Engineer: The target is a DUF424 family protein: MIVKEHRHPDGKIVLAVCDSDLVGKKFEEGDKQLNLASSFYKGSEQEDLTVGDMMRNSDSVSIVGPKAIQLGLNEGIIEQESILTIAGIPYATTPLEKDI
The starting antibody Fv, numbered sequentially along each chain, is: VH: EVQLVESGGGLVQPGGSLRLSCSASGFTLRNYNMHWVRQVPGKGLVWISFTAFFRNRIAYADSVRGRFIISRDNAKNTLYLEMNNLRGEDTAVYYCARGNVILNDWGQGTLVTVSS VL: DIQLTQSPDSLAVSLGERATINCKSSQSIYTKNINFYFLNWYQQRPGQPPRLLIHWASERHSGVPDRFSGSGFGTDFTLTITSLQAEDVAIYYCQQYDNGKVTFGQGTKLEIK

Computed backbone of the complex, before any changes:
């Protein structure tokens, strides 16, 4: 999977995760668009175990693609009800406000 | 290495209470969803409860709702199941498990016997 | 609520032969817009806790021998064990997931003939 950490000035981390074969593509469905050519998803290849650890340690995730979504579900980062689709491509975005 | 160790099982009278513990090692409990699953000796697996690591999500099987309380102590890296108003049908081996869609890691179980 | 029905309840198969275990869900176990099957398979050997074999209907878990495979679609799923070995004597469970809730099939006992 392709992942990129986006660090905010306050120290918060947003993790972009995308299936490797989807990075660089655009998808449209009606008025909706999914732009994976954006620099937001231009990261580096990482193994599933590493991506899982990165998700758990981030403050928010943006996850695109069937394999990335499966990993997010396996990790308990996202739930079924938060999964949306554009042109058959599943995606989800969620903040991770962990209990102390 | 991920390990889960259940304790606190034993013999209890109907209407009684027990608290089960699940001690976790090899991972930080705070970052994982956890489940309790039970198995009546000689019978199948039955899911009991889960607790998510964020958004305070907790769920119970209908058979235990209102009687059982799942909780965690992240500082002690321990999951709990408080069982109240126990009945004969609660007699089972109780497993804790780590996972969400898949239950990857399981403990060895602790036996609870509810009998006069 | 979703129910999982396994068949057969028990079977005996000769060493080296093929065993087939079926699991039927009372309804689809994920959204219509994505083709994810929230169905997993577990092995429980006598006196041991369950162990994961197959996840997402067809994906073999790490360390599981190639003789274990999963398949299916919709509501009908199958666990296949080829070249059956003595260590495969166990009870096998299918399991589904729905928004934090987990359901197990009733189990299928596999014995060596």
């Amino acid at each position: 999977m392709i992942v990129k950490e986006h660090r905010h000035p306050d120290g918060k981390i947003v993790l972009a995760v995308c299936d490797s074969d989807l990075v660089g593509k655009k998808f449209e469905e009606g008025d909706k668009q999914l732009n994976l050519a954006s620099s937001f998803y231009k990261g580096s290849e990482q193994e599933d175990l590493t991506v899982g650890d990165m998700m758990r340690n981030s403050d928010s995730v943006s996850i695109v693609g069937p394999k990335a979504i499966q990993l997010g579900l396996n990790e308990g980062i996202i739930e079924q009800e938060s999964i949306l689709t554009i042109a058959g491509i599943p995606y989800a975005t969620t903040p991770l406000e962990k209990d102390i | 290495e991920v390990q889960l160790v259940e304790s606190g099982g034993g013999l209890v009278q109907p209407g009684g209470s027990l608290r089960l513990s699940c001690s976790a090692s090899g991972f930080t409990l705070r970052n994982y969803n956890m489940h309790w699953v039970r198995q009546v000796p000689g019978k199948g697996l039955v899911w009991i409860s889960f607790t998510a690591f964020f958004r305070n999500r907790i769920a119970y099987a209908d058979s235990v709702r209102g009687r059982f309380i799942i909780s965690r102590d992240n500082a002690k890296n321990t999951l709990y199941l408080e069982m109240n108003n126990l009945r004969g049908e609660d007699t089972a081996v109780y497993y804790c498990a780590r996972g969400n869609v898949i239950l990857n890691d399981w403990g060895q179980g602790t036996l609870v016997t509810v009998s006069s | 609520d979703i129910q999982l029905t396994q068949s057969p309840d028990s079977l005996a198969v000769s060493l080296g032969e093929r065993a087939t275990i079926n699991c039927k869900s009372s309804q689809s176990i994920y959204t219509k817009n994505i083709n994810f099957y929230f169905l997993n398979w577990y092995q429980q050997r006598p006196g041991q806790p369950p162990r994961l074999l197959i996840h997402w209907a067809s994906e073999r878990h790490s360390g599981v021998p190639d003789r274990f495979s999963g398949s299916g679609f919709g509501t009908d799923f199958t666990l296949t064990i080829t070249s059956l070995q003595a260590e495969d004597v166990a009870i096998y469970y299918c399991q589904q997931y729905d928004n934090g809730k987990v359901t197990f099939g009733q189990g299928t006992k596999l014995e060596i003939k």

Analyst: All structures and outcomes here are computed predictions, unconfirmed by experiment.

Engineer: What happens with heavy-chain F54K plus light-chain N33I, F38S and G100S?

Analyst: The variant ranks far worse than the start. Light-chain I33 gains packing against target I83, T85 and P90, but S38 gives up target L73 and Q80, and heavy-chain K54 only grazes target I77. Losing aromatic packing may outweigh the gain.

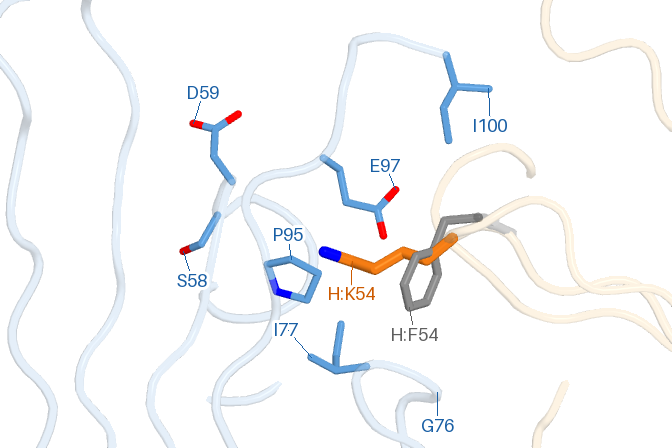
Heavy-chain F54K, with the old side chain gray, the new one orange, and target residues including I77 and E97 blue. These views use one predicted model apiece and draw its polar contacts as dashes; some don't hold up in repeat predictions, and the text doesn't count them.

Engineer: And heavy-chain F53Y and N56D with light-chain F36H and D98F?

Analyst: That scores far below the start. Heavy-chain F53 originally rests on target I77 and K98, and light-chain F36 on target P66, I69 and Q70. The variant cannot be placed reliably, so the cause is unclear.

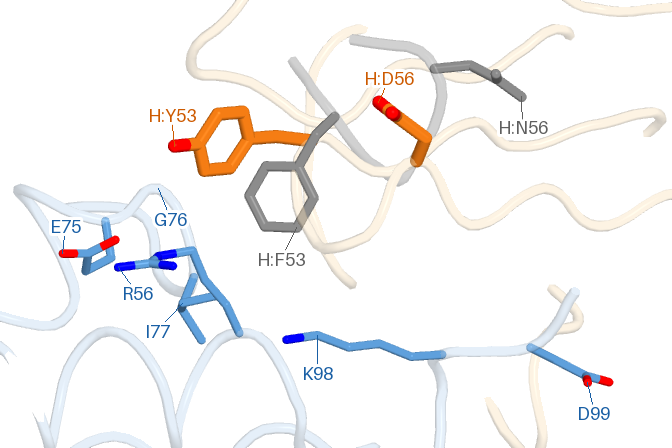
Heavy-chain F53Y and N56D near target I77, K98 and D99.

Engineer: What about light-chain E59Q?

Analyst: It ranks better and becomes the running best. Glutamate hardly reaches target Q70, whereas glutamine hydrogen-bonds to it. A neutral amide that both donates and accepts hydrogen bonds probably suits this helix site.

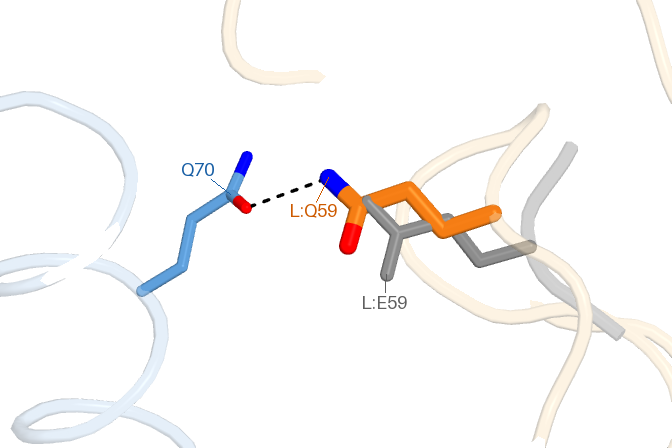
Light-chain E59Q beside target Q70.

Engineer: Keeping that, how about heavy-chain F53Y and F54Y with light-chain F36Y?

Analyst: They are predicted to diminish binding greatly. Heavy-chain Y53 loses target K98 and D99, Y54 loosens from target I77 and K98, and light-chain Y36 keeps only Q70 of its target helix contacts. The added hydroxyls may fit poorly, though none is tested alone.

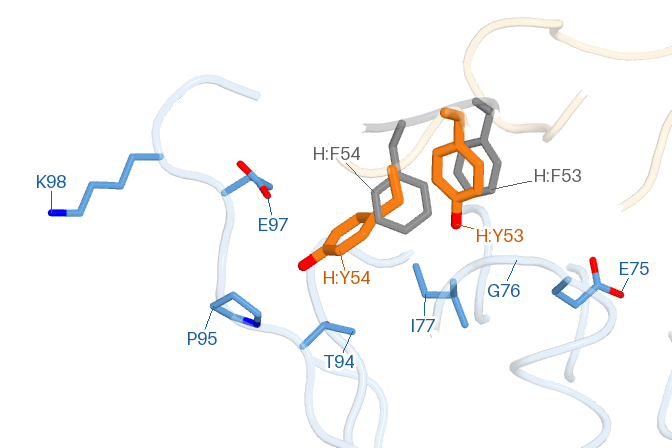
Heavy-chain F53Y and F54Y near target I77, E97 and K98.

Engineer: And light-chain Y97N?

Analyst: It ranks lower than the running best. Tyrosine lies against target Q80, and asparagine appears too short to maintain that packing.

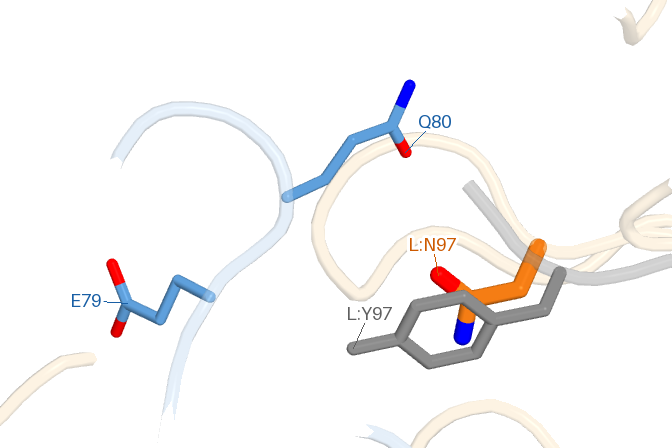
Light-chain Y97N beside target E79 and Q80.

Engineer: What does heavy-chain F54H do?

Analyst: It ranks about level and is not kept. Packing on target I77 and K98 gives way to hydrogen bonds with the target backbone at G76 and I77 and contact with E97, apparently an even trade.

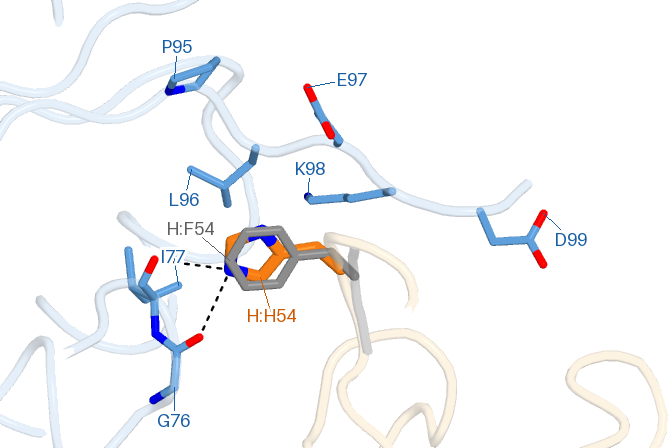
Heavy-chain F54H near target G76, I77 and E97.

Engineer: And heavy-chain R55K?

Analyst: Predicted binding is essentially unchanged, so arginine stays. Hydrogen bonds to target T94 and D99 disappear, but lysine's salt bridge to target E79 may compensate.

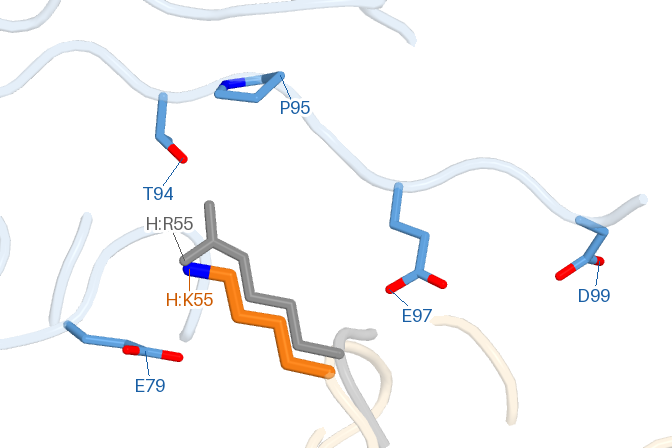
Heavy-chain R55K near target E79, T94 and D99.

Engineer: How about heavy-chain N31L, Y32H and F54H together?

Analyst: This variant scores above the running best and replaces it. L31 trades a hydrogen bond to target K98 for packing on target R56, while H32 preserves tyrosine's contacts with R56. H54 lies against target L96 and E97, and both it and heavy-chain R55 hydrogen-bond to E97's backbone. Since F54H alone is neutral, the gain seems to need one or both accompanying mutations.

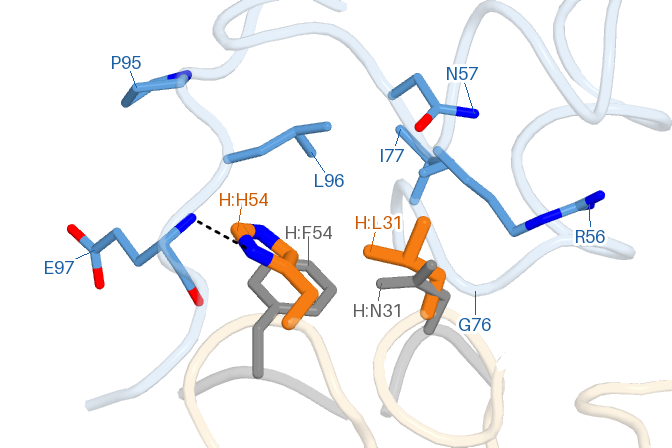
Heavy-chain F54H and N31L near target R56, L96 and E97.

Engineer: From there, what about heavy-chain R55K and R57K with light-chain D98S?

Analyst: It is predicted to bind worse. Heavy-chain K57 retains the salt bridge to target E79, and light-chain position 98 has no stable contact either way. Heavy-chain K55, however, lacks the salt bridge that arginine now makes with target E97, which could explain why a previously neutral mutation might cost something here.

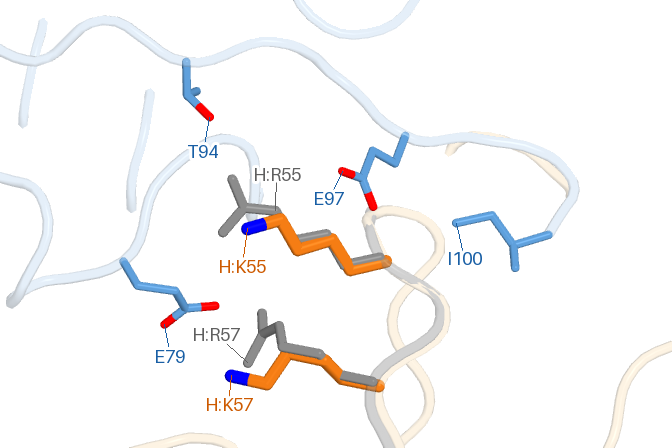
Heavy-chain R55K and R57K near target E79 and E97.

Engineer: And heavy-chain F53Y with light-chain Y30R, I34M and F38K?

Analyst: That ranks far lower, with no dependable docking to interpret. In the running best, light-chain I34 sits on target I69 and P90, and F38 on target L73 and Q80. A charge beside that leucine may be unfavorable, but the mutations cannot be separated.

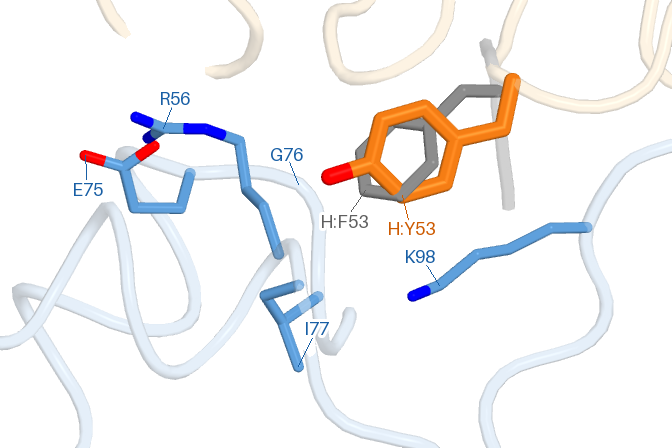
Heavy-chain F53Y overlaid on the earlier pose, near target R56, I77 and K98.

Engineer: What about heavy-chain R55V, R57Y and N100A with light-chain W56Q?

Analyst: It scores far below the running best, and its placement is uncertain. The arginines' salt bridges to target E97 and E79 become impossible, as does heavy-chain N100's side-chain hydrogen bonding near target L73. The tryptophan covering target Q70, L73 and N74 also goes. Any of these losses could matter.

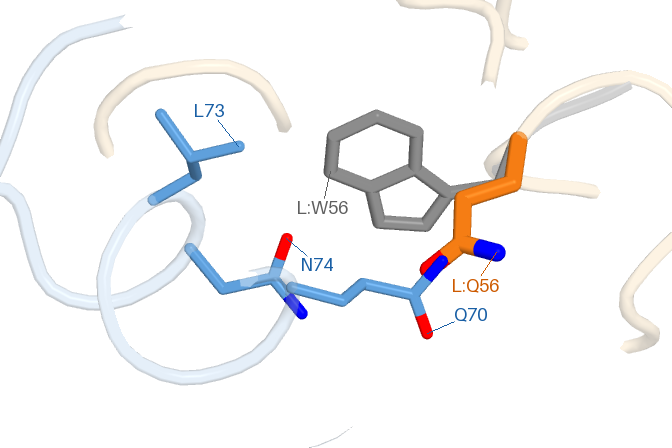
Light-chain W56Q overlaid on the earlier pose, beside target Q70, L73 and N74.

Engineer: And heavy-chain I102L with light-chain T31A, N33A and F36L?

Analyst: They are predicted to boost binding, and all carry forward. Heavy-chain L102 settles against target N74, which isoleucine only brushes. Light-chain A31 still skims target Q80, L36 keeps target Q70, and A33 stays on target I83 despite losing its hydrogen bond and its contact with target T85. Heavy-chain V101 and light-chain I34 also gain helix contacts, so a closer overall fit may explain the result.

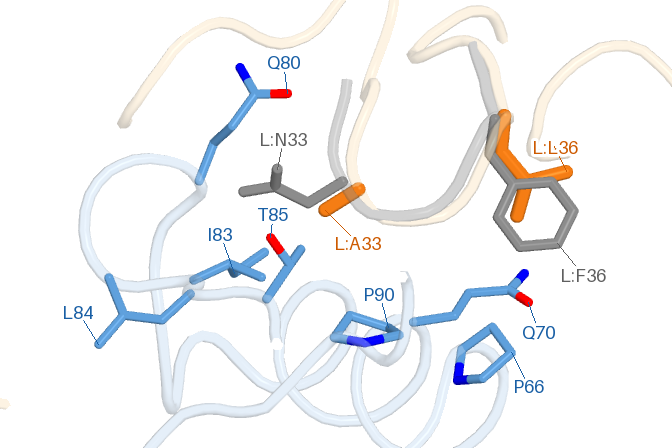
Light-chain N33A and F36L near target Q70, I83 and T85.

Engineer: How about heavy-chain F53W and H54G with light-chain A31Y?

Analyst: The variant ranks far worse than the new running best, and the antibody shifts. Heavy-chain W53 moves from target R56 and K98 to G76, I77 and L96, while glycine loses histidine's hold on target L96 and E97. Light-chain Y31 gains target L73 and Q80, apparently too little to offset the weakened contact with the target's C-terminal loop.

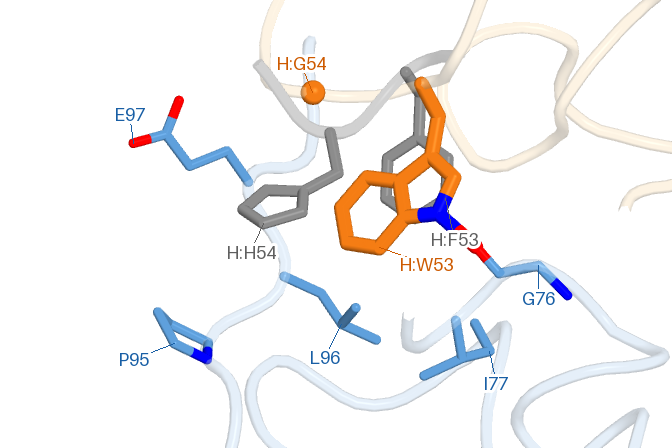
Heavy-chain F53W and H54G near target I77, L96 and E97, with the old binder overlaid on the new pose.

Engineer: And heavy-chain L31I, F53R and R55S with light-chain F38K?

Analyst: Predicted binding is much worse, and no reliable arrangement emerges. Heavy-chain F53 lies against target R56 and K98, where arginine could be repelled, and serine cannot replace heavy-chain R55's salt bridge to target E97. Both explanations are tentative.

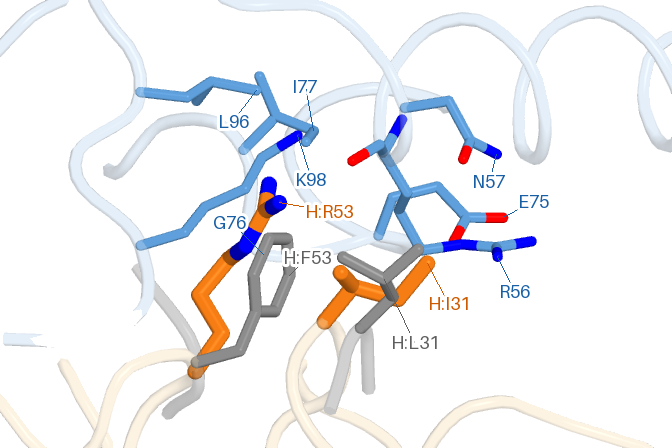
Heavy-chain F53R and L31I overlaid on the earlier pose, near target R56 and K98.

Engineer: What does light-chain I34H do?

Analyst: It ranks far lower. Isoleucine nestles among target P66, I69, Q70 and P90, while the histidine variant has no trustworthy placement. This largely nonpolar patch probably favors an aliphatic side chain over a polar ring.

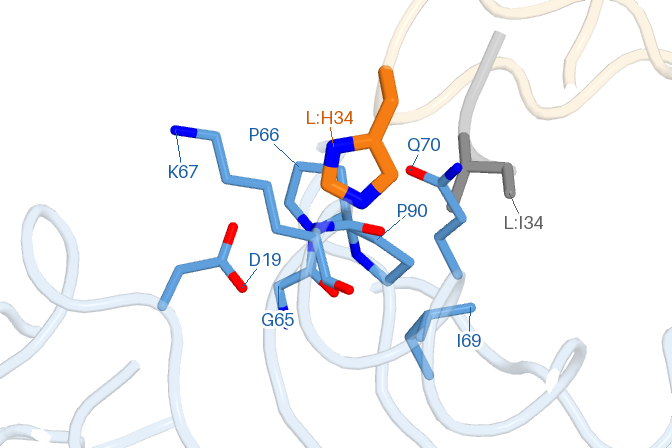
Light-chain I34H overlaid on the earlier pose, among target P66, I69, Q70 and P90.

Engineer: And heavy-chain R30H, R55S and L102F with light-chain N99F?

Analyst: That scores far below the running best. The antibody repositions, and the mutated heavy-chain residues lose salt bridges to target D99 and E97 and packing on target N74. Light-chain F99 meets target K12 instead of skimming E79 and E81. Losing the charged anchors may contribute.

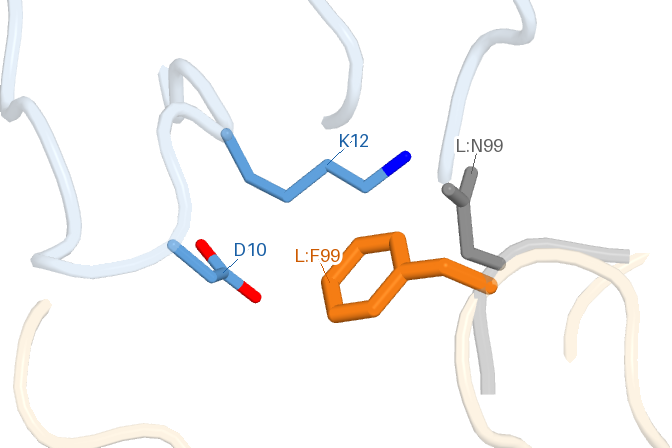
Light-chain N99F near target D10 and K12, with the old binder overlaid on the new pose.

Engineer: Which design is best overall?

Analyst: The one carrying heavy-chain N31L, Y32H, F54H and I102L with light-chain T31A, N33A, F36L and E59Q. It ranks far better than the start, with a confidently predicted interface: VH: EVQLVESGGGLVQPGGSLRLSCSASGFTLRLHNMHWVRQVPGKGLVWISFTAFHRNRIAYADSVRGRFIISRDNAKNTLYLEMNNLRGEDTAVYYCARGNVLLNDWGQGTLVTVSS VL: DIQLTQSPDSLAVSLGERATINCKSSQSIYAKAINLYFLNWYQQRPGQPPRLLIHWASQRHSGVPDRFSGSGFGTDFTLTITSLQAEDVAIYYCQQYDNGKVTFGQGTKLEIK

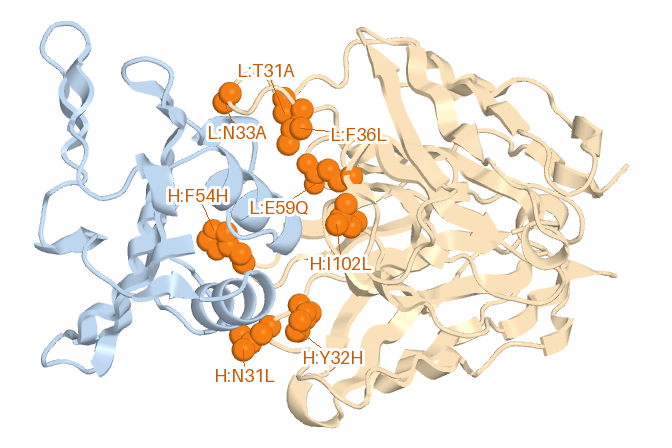
The final complex, with the target pale blue, the binder pale orange and the mutated side chains as orange spheres.

Engineer: What does this target want from a binder?

Analyst: Along the target's P66 to N74 stretch, the predictions favor nonpolar packing from light-chain I34, L36 and W56 and heavy-chain V101 and L102. Single mutations give the clearest preferences, all in the light chain: aliphatic I34, an amide at 59 facing target Q70, and tyrosine at 97 beside target E79 and Q80.

At the target's loops, they favor heavy-chain arginines 30, 55 and 57 pairing with target D99, E97 and E79. Heavy-chain L31, H32 and F53 cover target R56 and K98, while H54 hydrogen-bonds to the target backbone.

They disfavor histidine at light-chain 34 and asparagine at light-chain 97. Every variant replacing heavy-chain F53 or light-chain F38, or removing the charge at heavy-chain 55, also ranks far worse, though those warnings rest on combined mutations.